The starting design was a 77-residue helical minibinder that laid its third and fourth helices against the phosphocarrier protein HPr from Spirochaetota. All structures and binding effects described here were computed, and none was measured.

Target sequence: MKIELTVINKSGLHAKPASLIVETASRFKNTKINIIKNSSTINAKSILGILSLEANQGTSLVFEANGREENEALQALKNLFDLHFGELPGGKP

Starting binder: MRRRRRRRREIRRILRKMSGFPDDFKKIVLKILKAAEKGGPSSEEKIDELFEKLLEKYSPVQLELVAELVEVAKEED

Here is the predicted structure of the unmutated complex.
């Protein structure tokens, strides 16, 4: 199952967004989760994999989840992106 | 050349922010840092494994510091 998510954060997928993606993805132990950028595929549960993407603002990423919790995993990741990793415009809510 | 010196100074700055953290946290962080500086596929797998151990016990703020450390240590050349 796949969903396309766009990096809205001005600084891209740096330390904070990357750690939150790993934390979120790692909650779904029975689901394999990958991130696809262009022709590169990395494990969403890998902190180094995510940092290596060098995904800047405006980059479109495809999240692929396969497993028992694939829908829940993609929904959690979509929510994380929708909340801009807790970095809403104007800082903290 | 100046990037190498800035990188080492920034690593030290991040590590100082962890000085009040539990000893088991800091031991894992040092293993992560050593692996990040060594590099290679086996070191990358070790970093991911160690980061996962931290996820089980420590807060998002603590994990953000570790991710920052990894990013700085790996940002080479």
């Amino acid at each position: 199952m796949k969903i396309e998510l766009t990096v809205i954060n001005k600084s891209g997928l740096h330390a904070k967004p990357a750690s939150l993606i790993v934390e979120t993805a790692s909650r779904f132990k029975n689901t394999k989760i990958n991130i696809i950028k262009n022709s590169s595929t990395i494990n969403a549960k890998s902190i180094l994999g995510i940092l290596s993407l060098e995904a800047n603002q405006g980059t479109s990423l495809v999240f692929e989840a396969n497993g028992r919790e694939e829908n829940e995993a993609l929904q959690a990741l979509k929510n994380l992106f929708d909340l801009h990793f807790g970095e809403l415009p104007g800082g903290k809510p | 050349m100046r990037r190498r010196r800035r990188r080492r100074r920034e690593i030290r700055r991040i590590l100082r922010k962890m000085s009040g953290f539990p000893d088991d946290f800091k031991k894992i962080v040092l293993k992560i840092l050593k692996a990040a500086e060594k590099g290679g596929p086996s070191s990358e797998e070790k970093i991911d494994e160690l980061f996962e151990k931290l996820l089980e016990k420590y807060s998002p703020v603590q994990l953000e510091l570790v991710a920052e450390l990894v990013e700085v240590a790996k940002e080479e050349d």

From helix 3, binder Asp48 hydrogen-bonded to target Ser46 and the backbone of target Ile47 and Leu48, while binder Phe51 rested on target Ser19, Val22 and Ile47. Helix 4 ran past target Ala15, Lys16 and Leu51. Each design was made by mutating the best binder so far, the template, and was compared with it.

The first design was E44Q+E64T+A67V. Binder Glu44 had lain against target Leu48, Glu64 against Lys16, and Ala67 against Ala15 and Ile47. The modelled interface deteriorated sharply, and no reliable pose emerged. Lost negative charge or crowding by valine could have been responsible, but the mutations could not be separated.

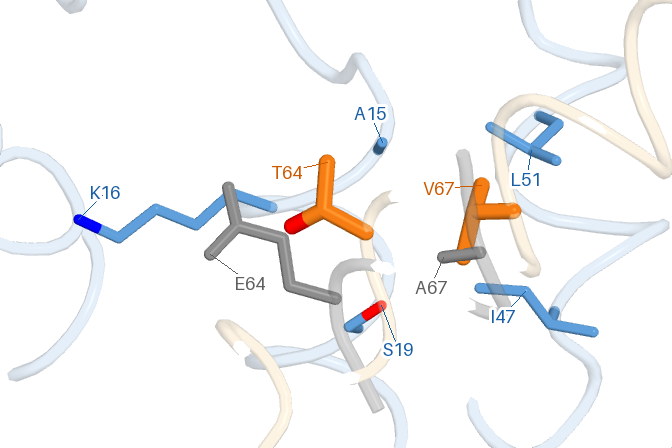
A67V and E64T near target Ala15, Lys16 and Ile47, with old side chains gray, new ones orange and target residues blue. Dashes in these pictures mark polar contacts in a single prediction; the text counts only contacts that most of the models share.

In R5E+L63A, binder Arg5 had no lasting target contact and Leu63 only grazed target Ser19. The predicted effect was positive, and this became the template. Neither new residue held a contact, and binder Lys74 loosened from target Leu48, so the contacts did not explain the gain.

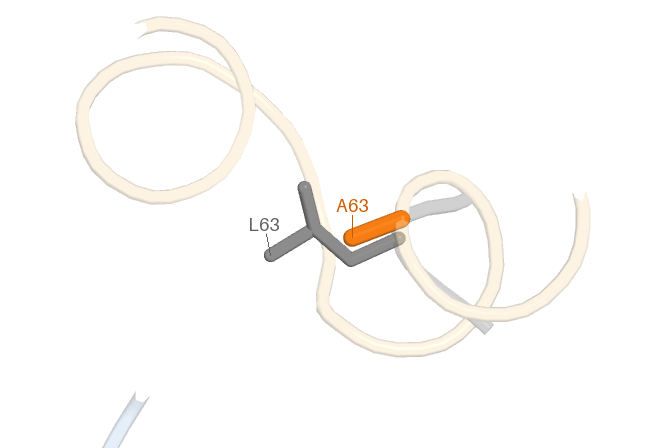
L63A, with no target residue close enough to draw.

Next came E44R+A67R+E71D, at binder positions that had touched target Leu48, Ala15 with Ile47, and Leu51, respectively. It scored far below the template and could not be placed with confidence. A long, charged arginine may have fitted poorly in alanine's nonpolar spot, though the other mutations could also have mattered.

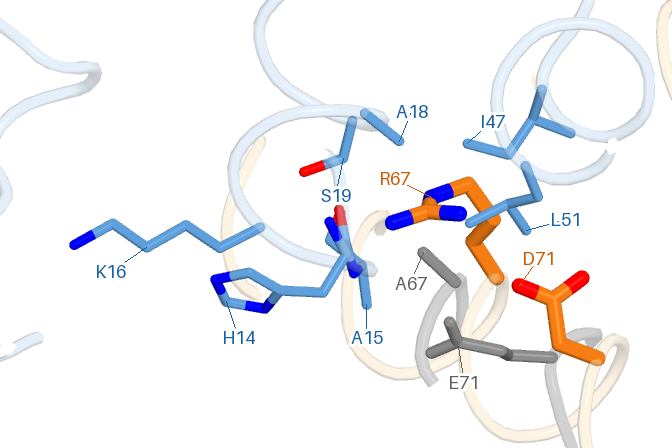
A67R and E71D overlaid on the template pose, near target Ala15, Lys16, Ile47 and Leu51.

D48Y replaced the binder aspartate that bonded to target Ser46 and the adjoining backbone. Predicted binding was much weaker, with no dependable pose. A small carboxylate is well suited to accepting hydrogen bonds from backbone NH groups at the start of a helix, and a bulky tyrosine probably could not reproduce that geometry.

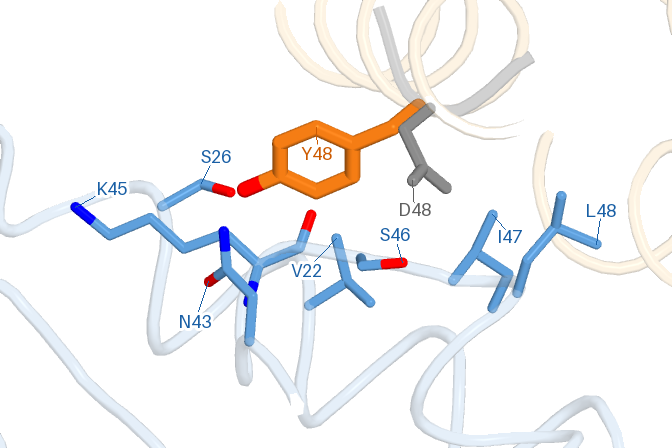
D48Y overlaid on the template pose, near target Ser46, Ile47 and Leu48.

L55R+E64P+K74L changed binder Leu55, which sat on target Val22 and Glu23, Glu64 beside target Lys16, and Lys74 at the edge of target Leu48. The modelled interface deteriorated. Arg55 kept Val22 and hydrogen-bonded to target Ser26 but left Glu23, and Pro64 still met Lys16. Leu74 settled on Leu48 as binder Val70 came off it. Proline may have strained helix 4, outweighing the new contacts.

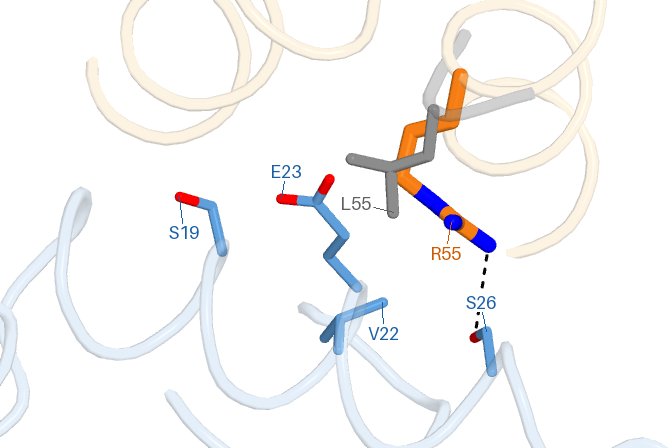
L55R near target Ser19, Val22, Glu23 and Ser26.

E64L altered only the binder glutamate lying against target Lys16. The predicted effect was strongly negative. Leucine still touched Lys16 and binder Lys74 regained target Leu48, but binder Ala67 lost target Ile47. Removing an acid beside a lysine may have cost some attraction in this template, although the contacts gave no clear cause.

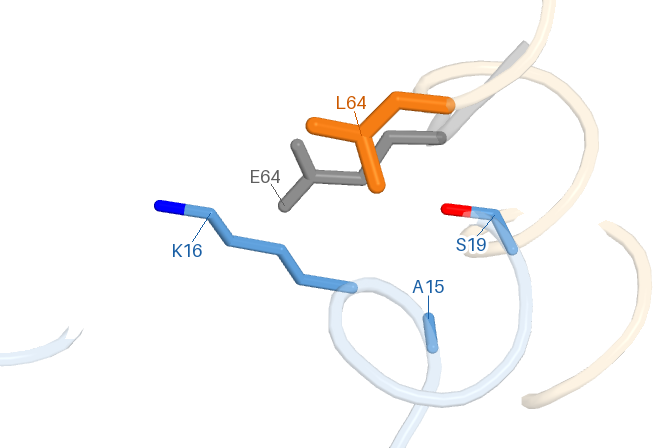
E64L near target Ala15, Lys16 and Ser19.

With E56Q, the residue replaced was a binder glutamate that just reached target Lys29. Predicted binding was essentially unchanged, and the template stayed. Glutamine made no persistent contact, suggesting that this passing encounter had contributed little.

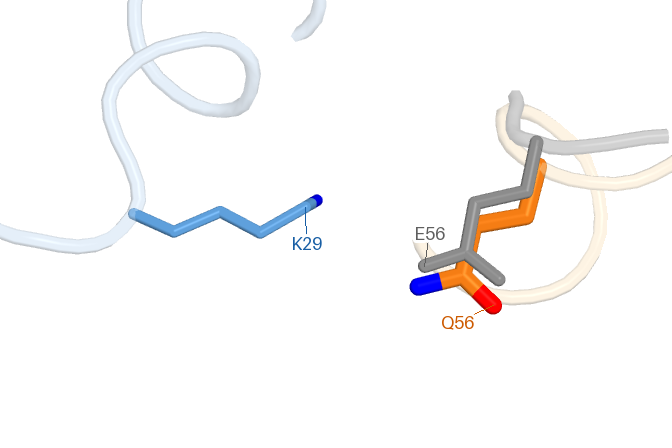
E56Q near target Lys29.

F51L+L55S shrank binder Phe51, which covered target Ser19, Val22 and Ile47, and Leu55, which covered Val22 and Glu23. The design scored far below the template and found no trustworthy pose. Together the mutations probably removed too much of the nonpolar surface shielding target Val22 and Ile47.

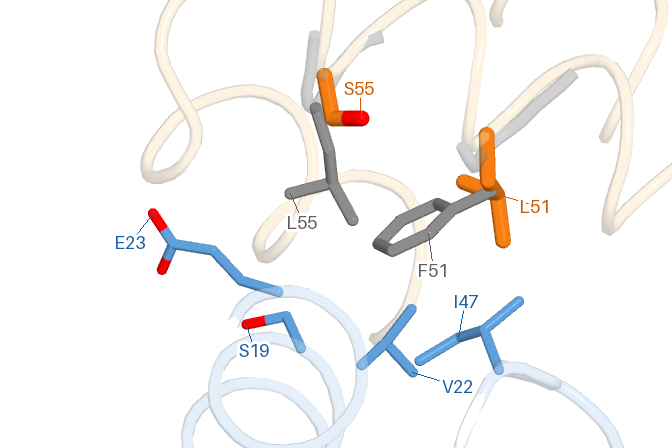
F51L and L55S overlaid on the template pose, near target Ser19, Val22, Glu23 and Ile47.

E52K reversed the charge of a binder residue that brushed target Ser26. The predicted effect was neutral, so it was not kept. Lysine formed no stable contact, as might be expected at an exposed rim position.

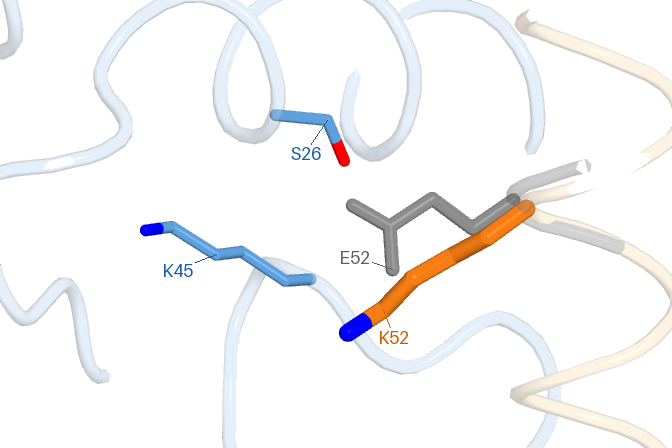
E52K near target Ser26 and Lys45.

K74M swapped the binder lysine that lightly touched target Leu48. The modelled interface improved, making this the new template. Methionine's contact was just as light, but an uncharged, flexible chain plausibly made a better neighbour for an exposed leucine.

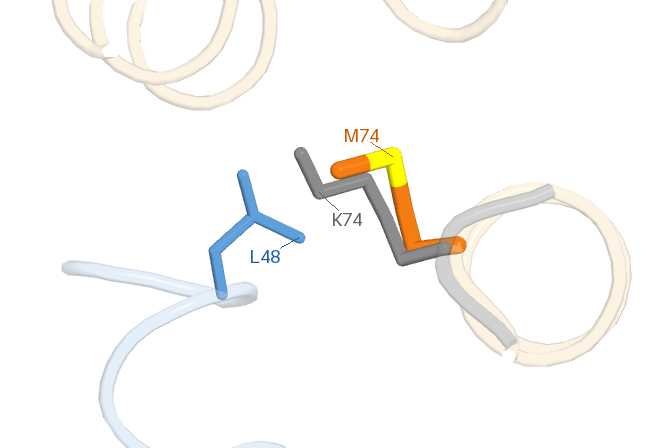
K74M near target Leu48.

In L55V+P60S+E64I, binder Leu55 had lain on target Val22 and Glu23, Pro60 on Glu23, and Glu64 on Lys16. Predicted binding was much stronger, and all three mutations were carried forward. Val55 and Ile64 kept the same partners, while Ser60 hydrogen-bonded to Glu23. Elsewhere, binder Glu56 formed a salt bridge with target Lys29, Glu68 reached target Ala15, and Met74 closed onto target Leu48. Binder Ala67 and Val70 lost target Ile47 and Leu48, respectively.

The scattered changes suggested that the helices had reseated slightly, perhaps helped by a smaller residue at 55 and a hydroxyl facing the target's carboxylate. No single mutation could be credited, and since E64L had fared badly, position 64 did not simply favor hydrophobic residues.

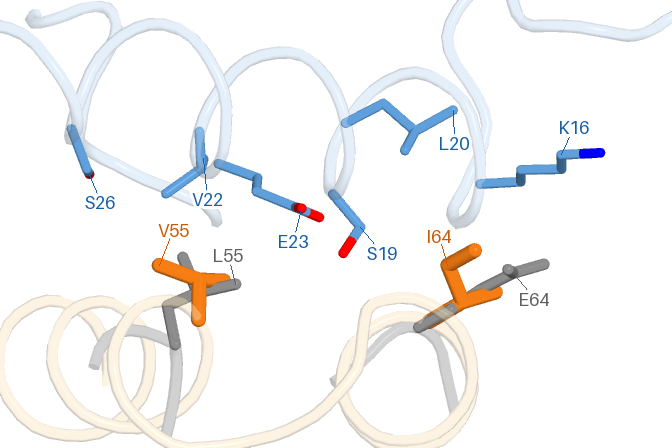
L55V and E64I near target Lys16, Leu20, Val22 and Glu23.

V61E put an acid in place of a binder valine with no regular target partner. It scored about level with the template and was not adopted. Glu61 also stayed clear of the target, and a new contact between binder Ile64 and target Leu20 brought no evident benefit.

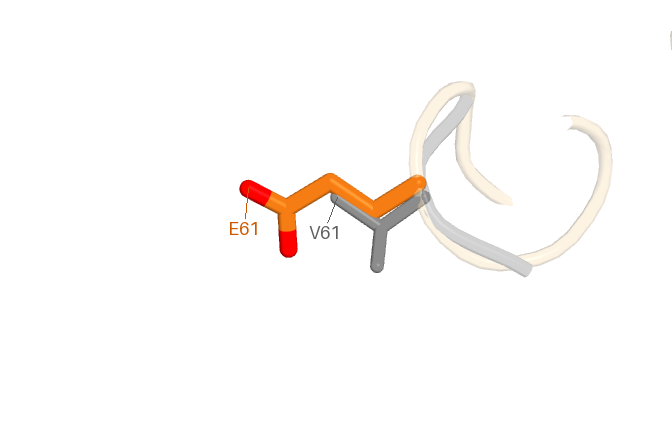
V61E, with no target residue close enough to draw.

A67V, now alone, enlarged the binder alanine resting on target Ala15. The modelled interface deteriorated badly. Valine touched target Ala15, Ile47 and Leu51, and binder Glu52 gained a hydrogen bond to target Ser26. However, binder Glu68 and Glu71 lost Ala15, and Val55 lost target Val22. The branched side chain apparently acted as a wedge, gaining contacts of its own while displacing others.

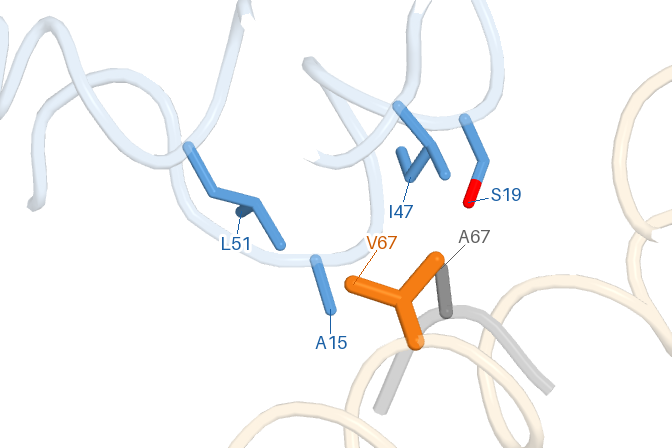
A67V near target Ala15, Ser19, Ile47 and Leu51.

E56K reversed the binder's side of the salt bridge with target Lys29. Predicted binding hardly moved, and the template was retained. Lys56 only skimmed target Ser26, to which binder Glu52 now hydrogen-bonded. Either that bond compensated or the exposed salt bridge had been worth little.

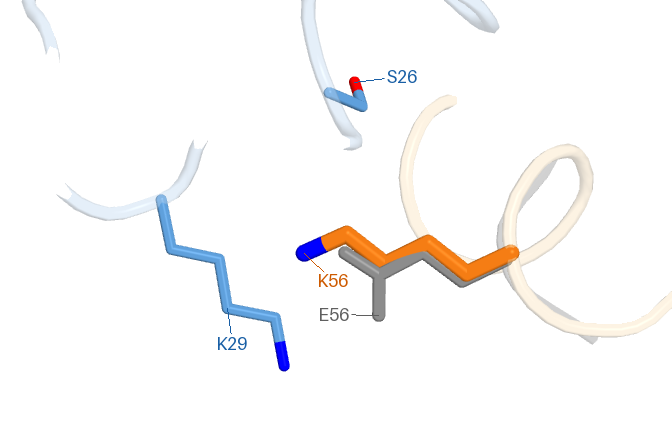
E56K near target Ser26 and Lys29.

K31E+S43N+E45A involved binder residues in helices 2 and 3 that had no consistent target contact. The predicted effect was negligible, and the mutations were dropped. The replacements made no contacts either, which probably explained the tolerance.

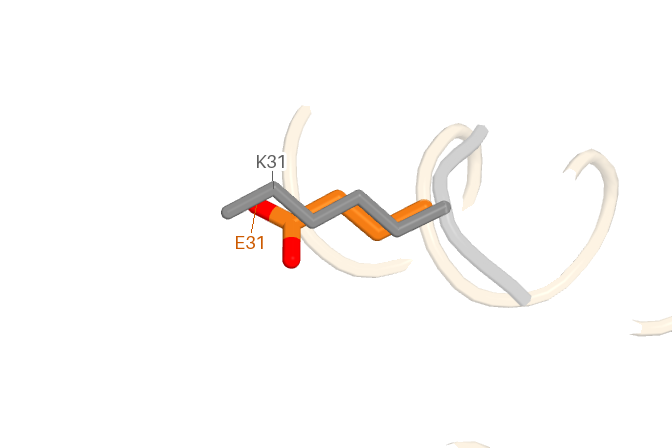
K31E, with no target residue close enough to draw.

E44L+D48H changed binder Glu44, which leaned on target Leu48, and Asp48, with its bonds to target Ser46 and the neighbouring backbone. Predicted binding was far weaker, and the pose became uncertain. As with tyrosine, a larger ring without the negative charge seemed a poor substitute for aspartate, though E44L may have contributed.

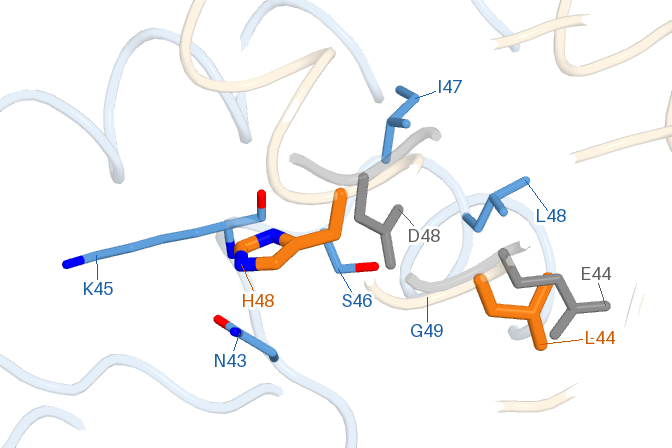
D48H and E44L near target Ser46, Ile47, Leu48 and Gly49.

F51W+S60Y+A63H enlarged binder Phe51 on the target's Val22 and Ile47 patch, Ser60 at target Glu23, and Ala63 just within reach of target Ser19. The predicted effect was heavily negative, with no convincing placement. The larger rings probably overfilled the space along the target helix, but none was tested alone.

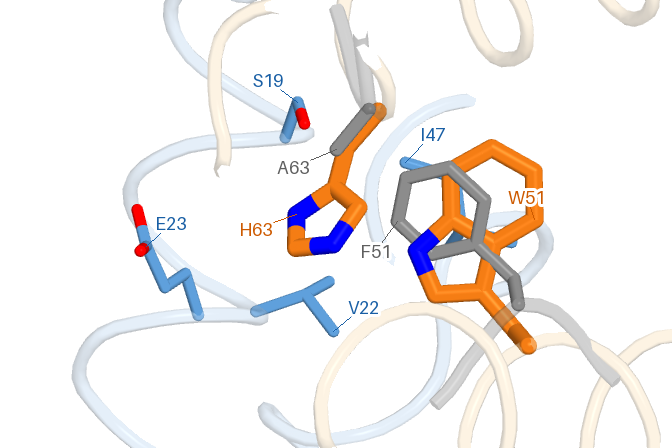
F51W and A63H near target Ser19, Val22, Glu23 and Ile47.

In I47L+D48Y+E68D, binder Ile47 had touched target Leu48, Asp48 had bonded to target Ser46 and the backbone beyond it, and Glu68 had touched target Ala15. This scored far below the template, without a credible pose. D48Y alone had done the same earlier, so the two conservative mutations were not needed to explain it.

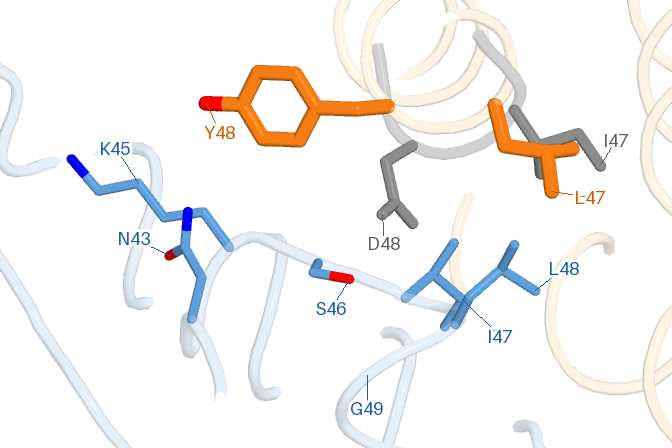
D48Y and I47L overlaid on the template pose, near target Ser46, Ile47 and Leu48.

A67F introduced an aromatic ring where binder Ala67 met target Ala15. The modelled interface deteriorated severely, leaving no well-defined pose. A gap that seemed too tight for valine presumably had even less room for phenylalanine.

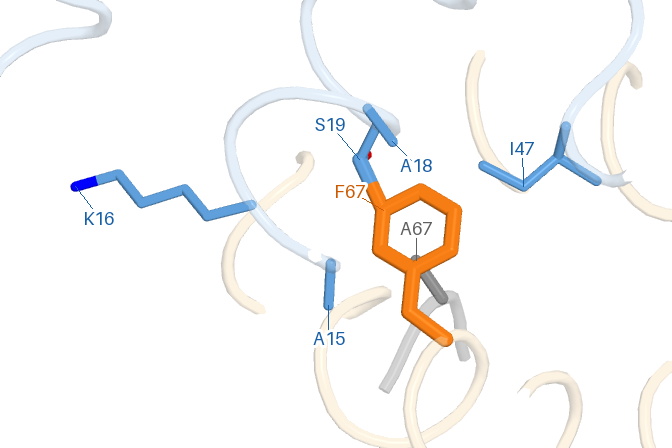
A67F near target Ala15, Lys16, Ser19 and Ile47.

The best design was therefore the template carrying R5E+L55V+P60S+L63A+E64I+K74M. Its interface was modelled with confidence, and its predicted binding was much stronger than the starting design's.

Final binder: MRRRERRRREIRRILRKMSGFPDDFKKIVLKILKAAEKGGPSSEEKIDELFEKLVEKYSSVQAILVAELVEVAMEED

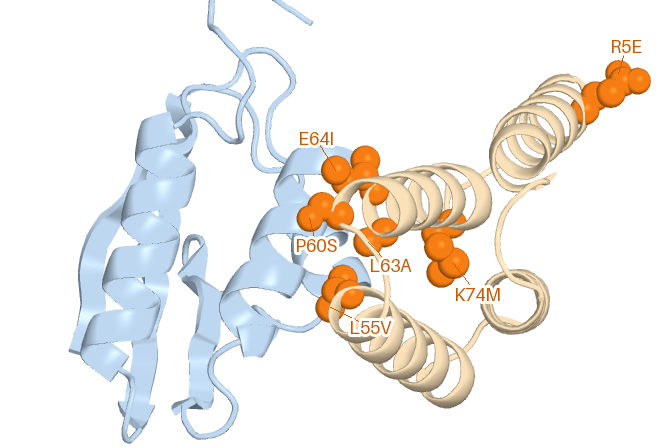
The final complex, with the target pale blue, the binder pale orange and side chains differing from the start as orange spheres.

Against this target, the predictions favored aspartate at binder position 48, bonding to target Ser46 and the backbone of Ile47 and Leu48, and alanine at 67, close against target Ala15. They also supported keeping binder Phe51 over target Val22 and Ile47, although it was only mutated in combination. Around target Leu48, where binder Glu44 and Ile47 also sat, methionine was preferred to lysine at 74. Binder Val55, Ser60 and Ile64 were favored as a set, offering compact nonpolar side chains to target Val22 and Lys16 and a hydrogen-bond donor to Glu23.

Charge at binder positions 52, 56 and 61 made little predicted difference. The changes to avoid were rings at 48, larger residues at 67, leucine alone at 64, and combinations that markedly shrank or enlarged Phe51 and the side chains near it.